# Reading a minibinder's interface with a ferritin family protein

A lone tyrosine stands out among the acidic and hydrophobic side chains at this site on a ferritin family protein from a Gammaproteobacteria bacterium. Its designed partner is a 65-residue minibinder.

Target sequence: MIKPESIEDLETFLALAYLLEIESSDRYSELADNMKVHNDPEVEKLFRKLSEYSGKHASEIIEHAEGMVLPNVASWDFEWQSPEGPETTAFDFIEYQITPERVLELALHNEIRGHEFYANIAKKSPSPEIRKLAAEFSDEESEHVKLLEQWIAEMAQNKASTRDDLDPPNMPE

Starting binder: GLTEEQILLRILFALKRIFRKLGHAEVYPGTPPKDKEVIKELIPITDKAIDETEKALDEVKKAQQ

The two are predicted to dock like this:
Amino acid sequence: MIKPESIEDLETFLALAYLLEIESSDRYSELADNMKVHNDPEVEKLFRKLSEYSGKHASEIIEHAEGMVLPNVASWDFEWQSPEGPETTAFDFIEYQITPERVLELALHNEIRGHEFYANIAKKSPSPEIRKLAAEFSDEESEHVKLLEQWIAEMAQNKASTRDDLDPPNMPE
Amino acid sequence: GLTEEQILLRILFALKRIFRKLGHAEVYPGTPPKDKEVIKELIPITDKAIDETEKALDEVKKAQQ
């Protein structure tokens, strides 16, 4: 496990952030594909947008890394995990063709993990530059957490209600 | 047992995952140039396999109508 206080150089931080962002982008794209197969266009659209946001962050990291050689970082810490625990990978979870509610819970679980990764670095890294970048990325991840919490809450409320005007919140801009 | 459609969907998702990983490795500033050359050769092969799997899925769906 990589400790946030041990992340002292920009190249290591950018490599780890890149891994986190491409994992999120890829998983959101897979979730969107799954929702398309299950004819859930609103949740598909949400995941397409979240995939796009993570992909943009990954591209920004590559721009920050212009002229650098980034280390190869191989860590299971960034692979998405099931809410049931680390023994069930996100890939296995998606293949089992589960409900939109469970897929939103999977996404929320892993956005919280991403937020905590950046937040801990923002607090503990000895580098002021890295702390500033990590704080910016942490704030963006917290918005994804809030959005997913809203979608989960709205979906639970719709099951208890007959009113269609309680449909999922507007897509993020 | 899995249906033919379910099998093709599992293949398609696996191929798409491989395709995305190849794309990420191609642009990553830590990937050795020799590995980038191999990755560039694998990308169109994987893309074609995705296209053919999507066509097979379309054929299976048409057979169910």

Every structure and change in binding described here is predicted, not measured.

At the start, the binder's first helix runs past target V37, D33, E30 and D26, and the following loop reaches the tyrosine, target Y18. Each step mutates the binder, beginning from the best design so far, and is compared with that design.

## 1. R10K+H24W+Y28F

Is R10K+H24W+Y28F predicted to be better, worse or tied? Better, and all three mutations carry forward.

In the helix, R10 only grazes target E95, whereas K10 forms salt bridges with target D92 and E95 and rests against I94. W24 keeps the histidine's hydrogen bonds to target Y18 and D26 and its contact with I22, while the larger ring reaches A58. In the loop, F28 loses the hydrogen bond to the backbone of target P71. No single mutation can take the credit.

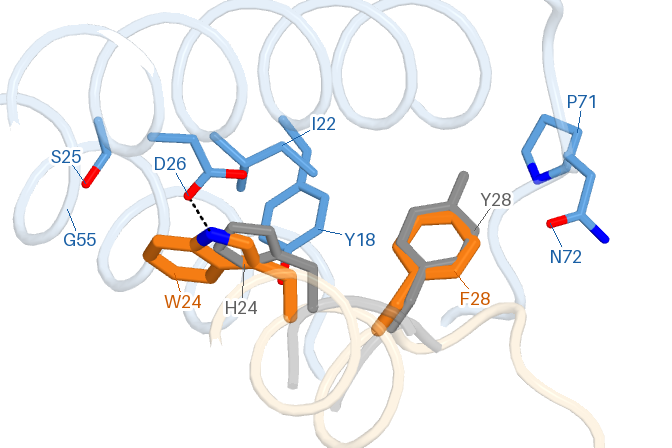
H24W+Y28F near target Y18, I22, D26 and P71, with old side chains gray, new ones orange and target residues blue. Here and below, any dashes link polar atoms that lie close in one sampled model; the text goes by what most predictions agree on, which may be fewer bonds.

## 2. F13L

Is F13L expected to bind worse than the best design so far? Yes, far worse.

From the helix, F13 lies against target D33, N34, V37, D92 and I94. With leucine, the binder cannot be placed reliably. The smaller side chain probably cannot span the surface that the flat ring covers.

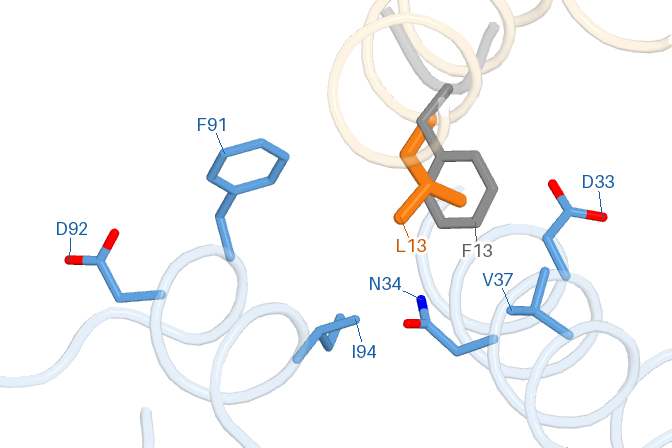
F13L near target D33, N34, V37 and I94.

## 3. F28Y

Is the predicted effect of F28Y on affinity enhancing, neutral or detrimental? Enhancing, so Y28 is kept alongside K10 and W24.

Either ring contacts target Y18 and L70, but tyrosine's hydroxyl restores the hydrogen bond to the backbone of target P71, the likely source of the gain. This suggests that the first step owes its improvement to K10, W24 or both.

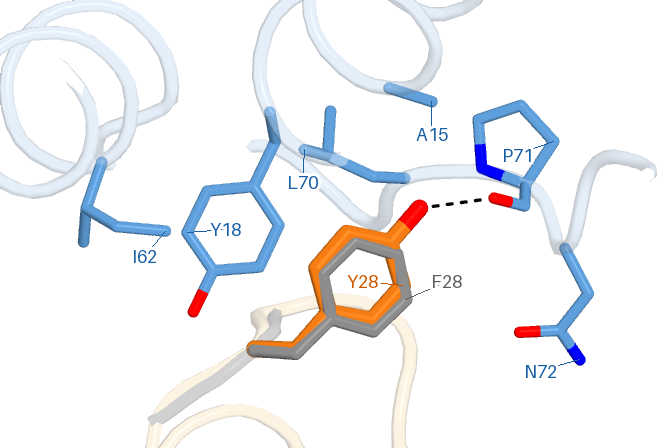
F28Y near target Y18, L70 and P71.

## 4. K21E+Y28L+G30E

Does K21E+Y28L+G30E lose predicted affinity? Yes, a great deal.

No dependable bound arrangement emerges. Replacing helix residue K21 could ease repulsion from target R27, but leucine removes the ring and hydroxyl of Y28, and glutamate adds charge beside target L70 and N72. The loop mutations may outweigh any relief.

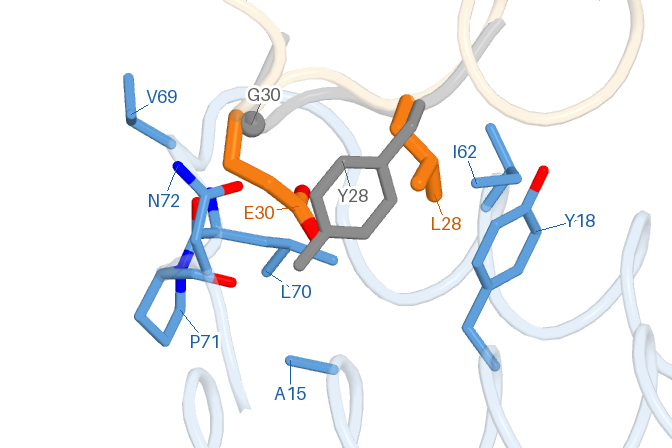
Y28L+G30E, overlaid on the earlier design's pose, near target Y18, L70, P71 and N72.

## 5. Y28L+P29I+G30F

Does Y28L+P29I+G30F come out better, worse or tied? Far worse, by prediction.

The original loop sets Y28 against target Y18 and L70, and P29 against target I62 and L70. The variant's placement is uncertain. All three replacements are hydrophobic, so this patch seems to need shape and hydrogen bonding as well as nonpolar surface.

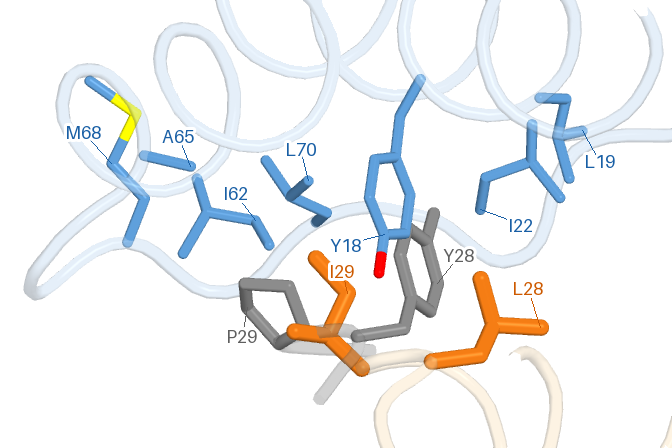
Y28L+P29I near target Y18, I62 and L70.

## 6. L9E

Is L9E a weaker binder in the prediction? Yes, it is weaker.

Helix residue L9 nestles against target V37 and I94, while glutamate finds no lasting partner. Binder K10 also loses its salt bridge to target D92. A carboxylate presumably suits this hydrophobic spot poorly, especially with acidic residues nearby.

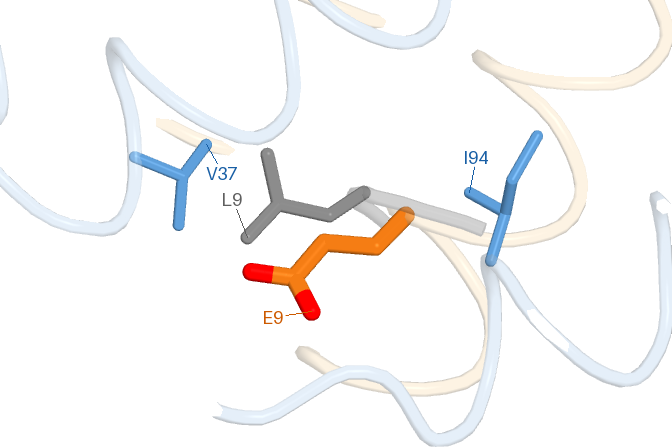
L9E near target V37 and I94.

## 7. A14D+K16S+P29I

Should A14D+K16S+P29I be classed as enhancing, neutral or detrimental? Strongly detrimental to computed affinity.

In the helix, A14 has no stable contact and K16 pairs with target D33. In the loop, P29 touches target I62 and L70. The variant yields no trustworthy complex. Lost charge pairing, an added acid and a looser loop could each contribute.

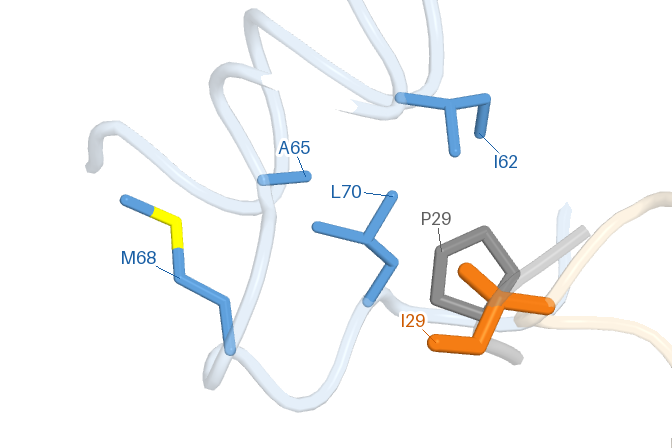
P29I near target I62, A65, M68 and L70.

## 8. L2I+R17F+R20G

Is L2I+R17F+R20G expected to lose affinity? Yes, and the loss is large.

Beforehand, L2 near the binder's N-terminus touches target E95. Both helix arginines form salt bridges with target E30, and R20 also engages target D26 and S29. The variant cannot be positioned with confidence, plausibly because this acidic stretch loses its positive partners, though the mutations are not tested separately.

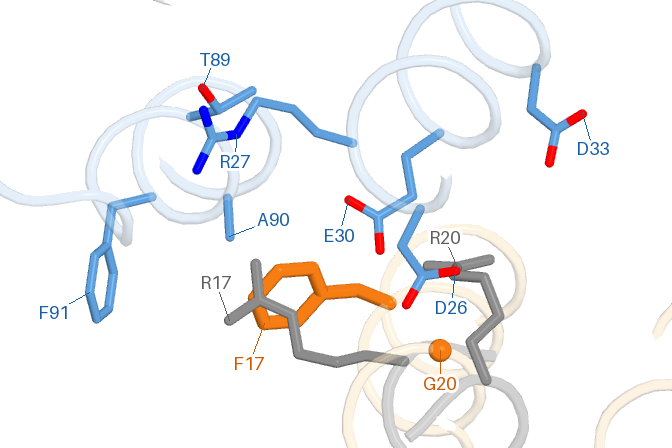
R17F+R20G near target D26, R27, E30 and D33.

## 9. G30A

Which describes G30A: better, worse or a tie? The prediction is worse.

Glycine and alanine both just brush target L70 and N72, so contacts do not explain the result. The loop may need a backbone shape that glycine adopts more easily.

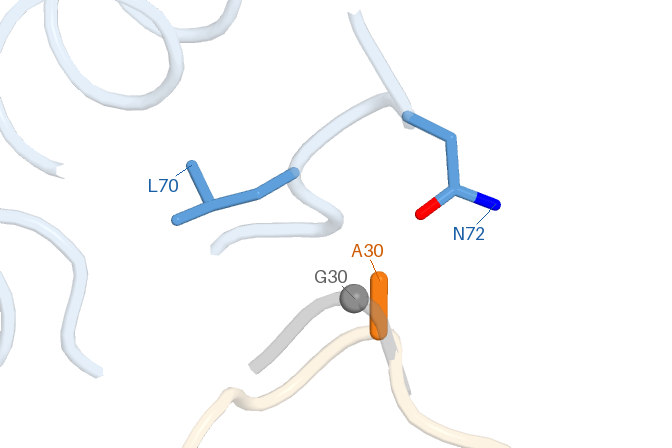
G30A near target L70 and N72.

## 10. L9A+F13Q+R20Q

Is modelled binding worse with L9A+F13Q+R20Q? Yes, much worse.

A9 no longer reaches target V37 and I94. Q13 trades the ring's broad footprint for contact with target F91. Q20 still touches target D26 but lacks arginine's salt bridges. Hydrophobic packing and charge pairing appear to weaken together.

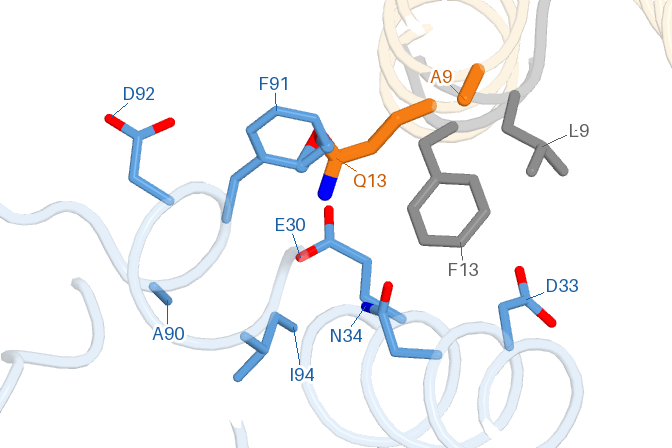
L9A+F13Q near target D33, N34, F91 and I94.

## 11. Q6E+K10R+A14L

Does Q6E+K10R+A14L enhance predicted affinity, leave it alone or reduce it? It reduces it.

Helix residue Q6 leans on target I94, a contact that glutamate loses. R10 pairs with target E95 but gives up D92 and I94, and binder position 14 remains unengaged. Lysine may fit better at position 10, but the added acid could also be responsible.

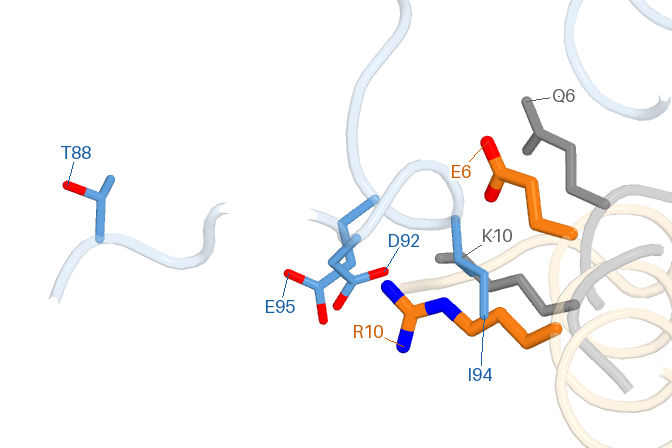
Q6E+K10R near target D92, I94 and E95.

## 12. F13V

Does F13V give up affinity for the target? Yes, predicted affinity falls sharply.

Valine touches only target F91, and binder L2, Q6 and L9 lose contacts as well. Together with F13L, this suggests that hydrophobicity alone is insufficient and that the ring helps seat this end of the helix.

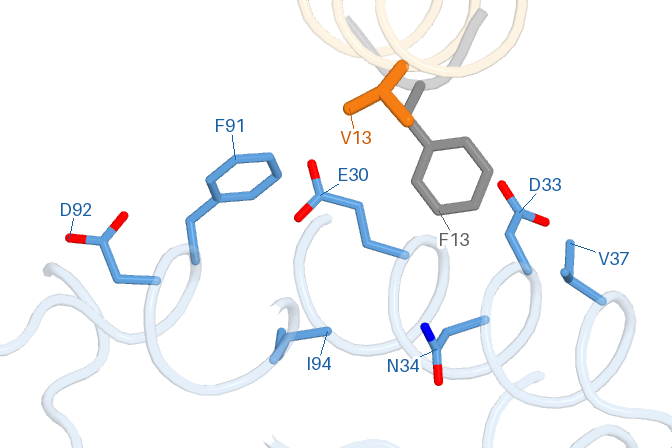
F13V near target D33, V37, F91 and I94.

## 13. F13L+R17K+G30E

Is F13L+R17K+G30E predicted to bind less well than the best design so far? Yes, far less well.

The modelled complex is too uncertain to read. Lysine preserves the charge with which R17 meets target E30, while the binder's loop loses its glycine. F13L is already very damaging alone, so little can be inferred about the other two mutations.

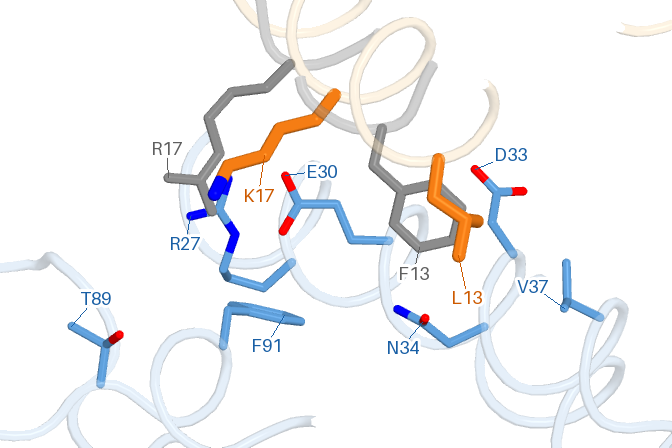
F13L+R17K near target R27, E30, D33 and V37.

## 14. K10N+R17M+Y28T

Better, worse or tied: where does K10N+R17M+Y28T fall? It is predicted to be far worse.

The mutations remove the positive charges facing target D92, E95 and E30, along with the ring beside target Y18. No reliable placement is found, perhaps because the interface weakens at both ends and in the middle.

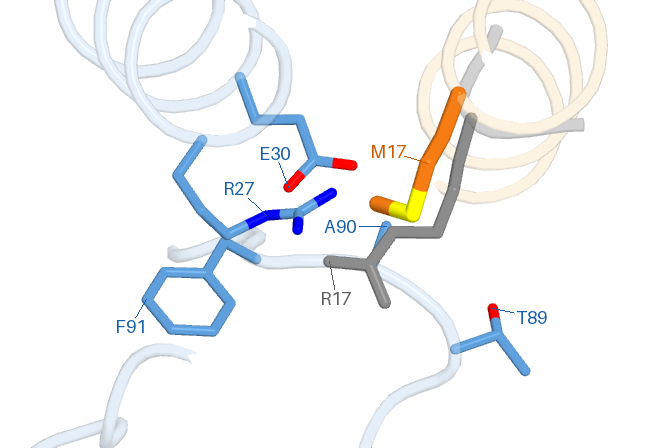
R17M, overlaid on the earlier design's pose, near target R27, E30 and F91.

## 15. K10Y+Y28I+G30I

Is K10Y+Y28I+G30I enhancing, neutral or detrimental for modelled affinity? Highly detrimental.

Y10 meets target F91 but cannot replace lysine's salt bridges. I28 keeps target Y18 while losing L70 and the hydrogen bond to P71. I30 makes fuller contact with target L70 and N72 than glycine does, which apparently fails to compensate.

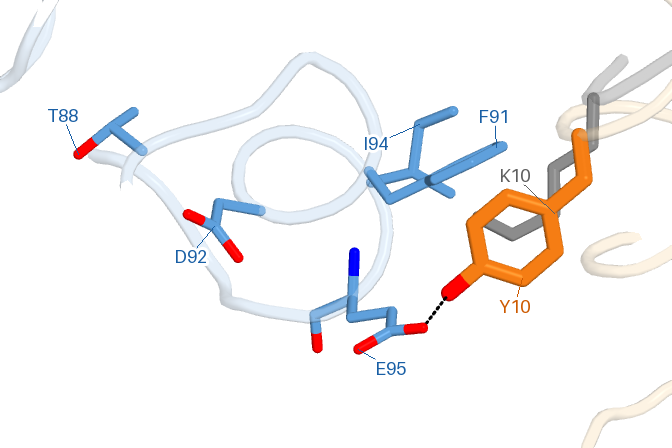
K10Y near target F91, D92, I94 and E95.

## 16. L9Y+A14K+K21R

Does computed affinity drop with L9Y+A14K+K21R? Yes, steeply.

Y9 retains leucine's contacts with target V37 and I94, and K14 finds no regular partner. R21 forms salt bridges with target E23 and D26 in place of lysine's close approach to R27. However, binder F13 loses target V37 and D92, and binder R20 loses its bridge to target E30. The bulkier side chains may shift the helix, costing more than the new bridges return.

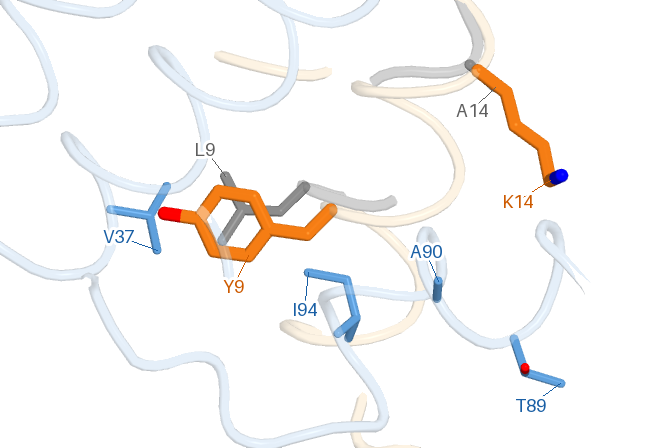
L9Y+A14K near target V37, T89, A90 and I94.

## 17. Q6E+W24G+V27K

Does the prediction rate Q6E+W24G+V27K better, worse or level? Far worse.

G24 keeps the backbone hydrogen bond to target Y18 but loses tryptophan's packing against target Y18, I22 and A58 and its hydrogen bond to D26. E6 lets go of target I94. At the helix's end, position 27 only skims target Y18 and I62 as either residue. The missing ring is a plausible cause, though it is not isolated here.

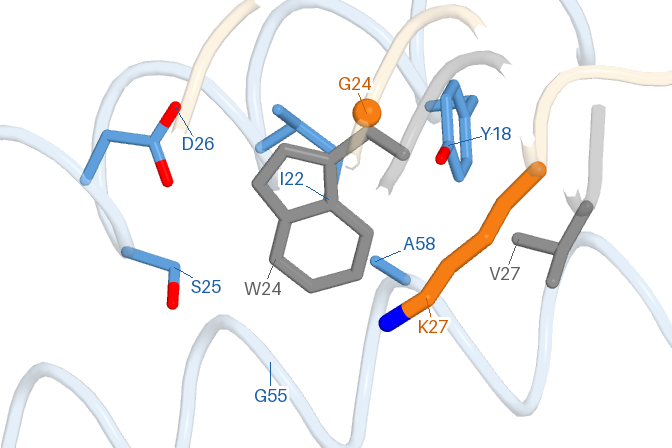
W24G+V27K near target Y18, I22, D26 and A58.

## The resulting design

The best design overall comes from step 3. It differs from the start by R10K+H24W and is predicted to bind far better, with a confidently modelled interface.

Final binder: GLTEEQILLKILFALKRIFRKLGWAEVYPGTPPKDKEVIKELIPITDKAIDETEKALDEVKKAQQ

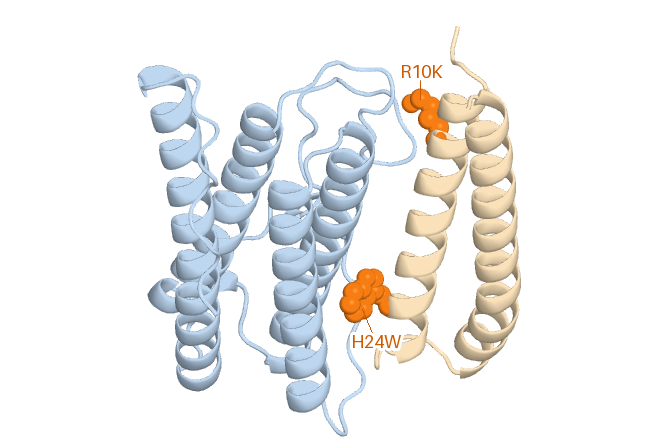
The whole final complex, with the target pale blue, the binder pale orange and side chains that differ from the start as orange spheres.

## What this target wants from a binder

The predictions favor a helix that combines fitted hydrophobic side chains with well-placed positive charges. Phenylalanine at 13 and leucine at 9 cover target V37 and I94, and single mutations support both choices. Evidence from combined mutations favors tryptophan at 24 against target Y18, I22 and A58. It also favors lysine at 10 facing target D92 and E95, and binder K16, R17 and R20 along the target's acidic D26, E30 and D33.

In the loop, the predictions favor tyrosine at 28, with its ring against target Y18 and L70 and its hydroxyl at the backbone of P71, and glycine at 30. Proline at 29 fits against target I62 and L70, although it is never replaced alone.

They weigh against smaller aliphatic residues at 13, an acid at 9, nonaromatic residues at 28, added bulk at 30 and removal of the paired positive charges. Extra salt bridges or hydrophobic surface bring no predicted gain in the variants that also give up established contacts.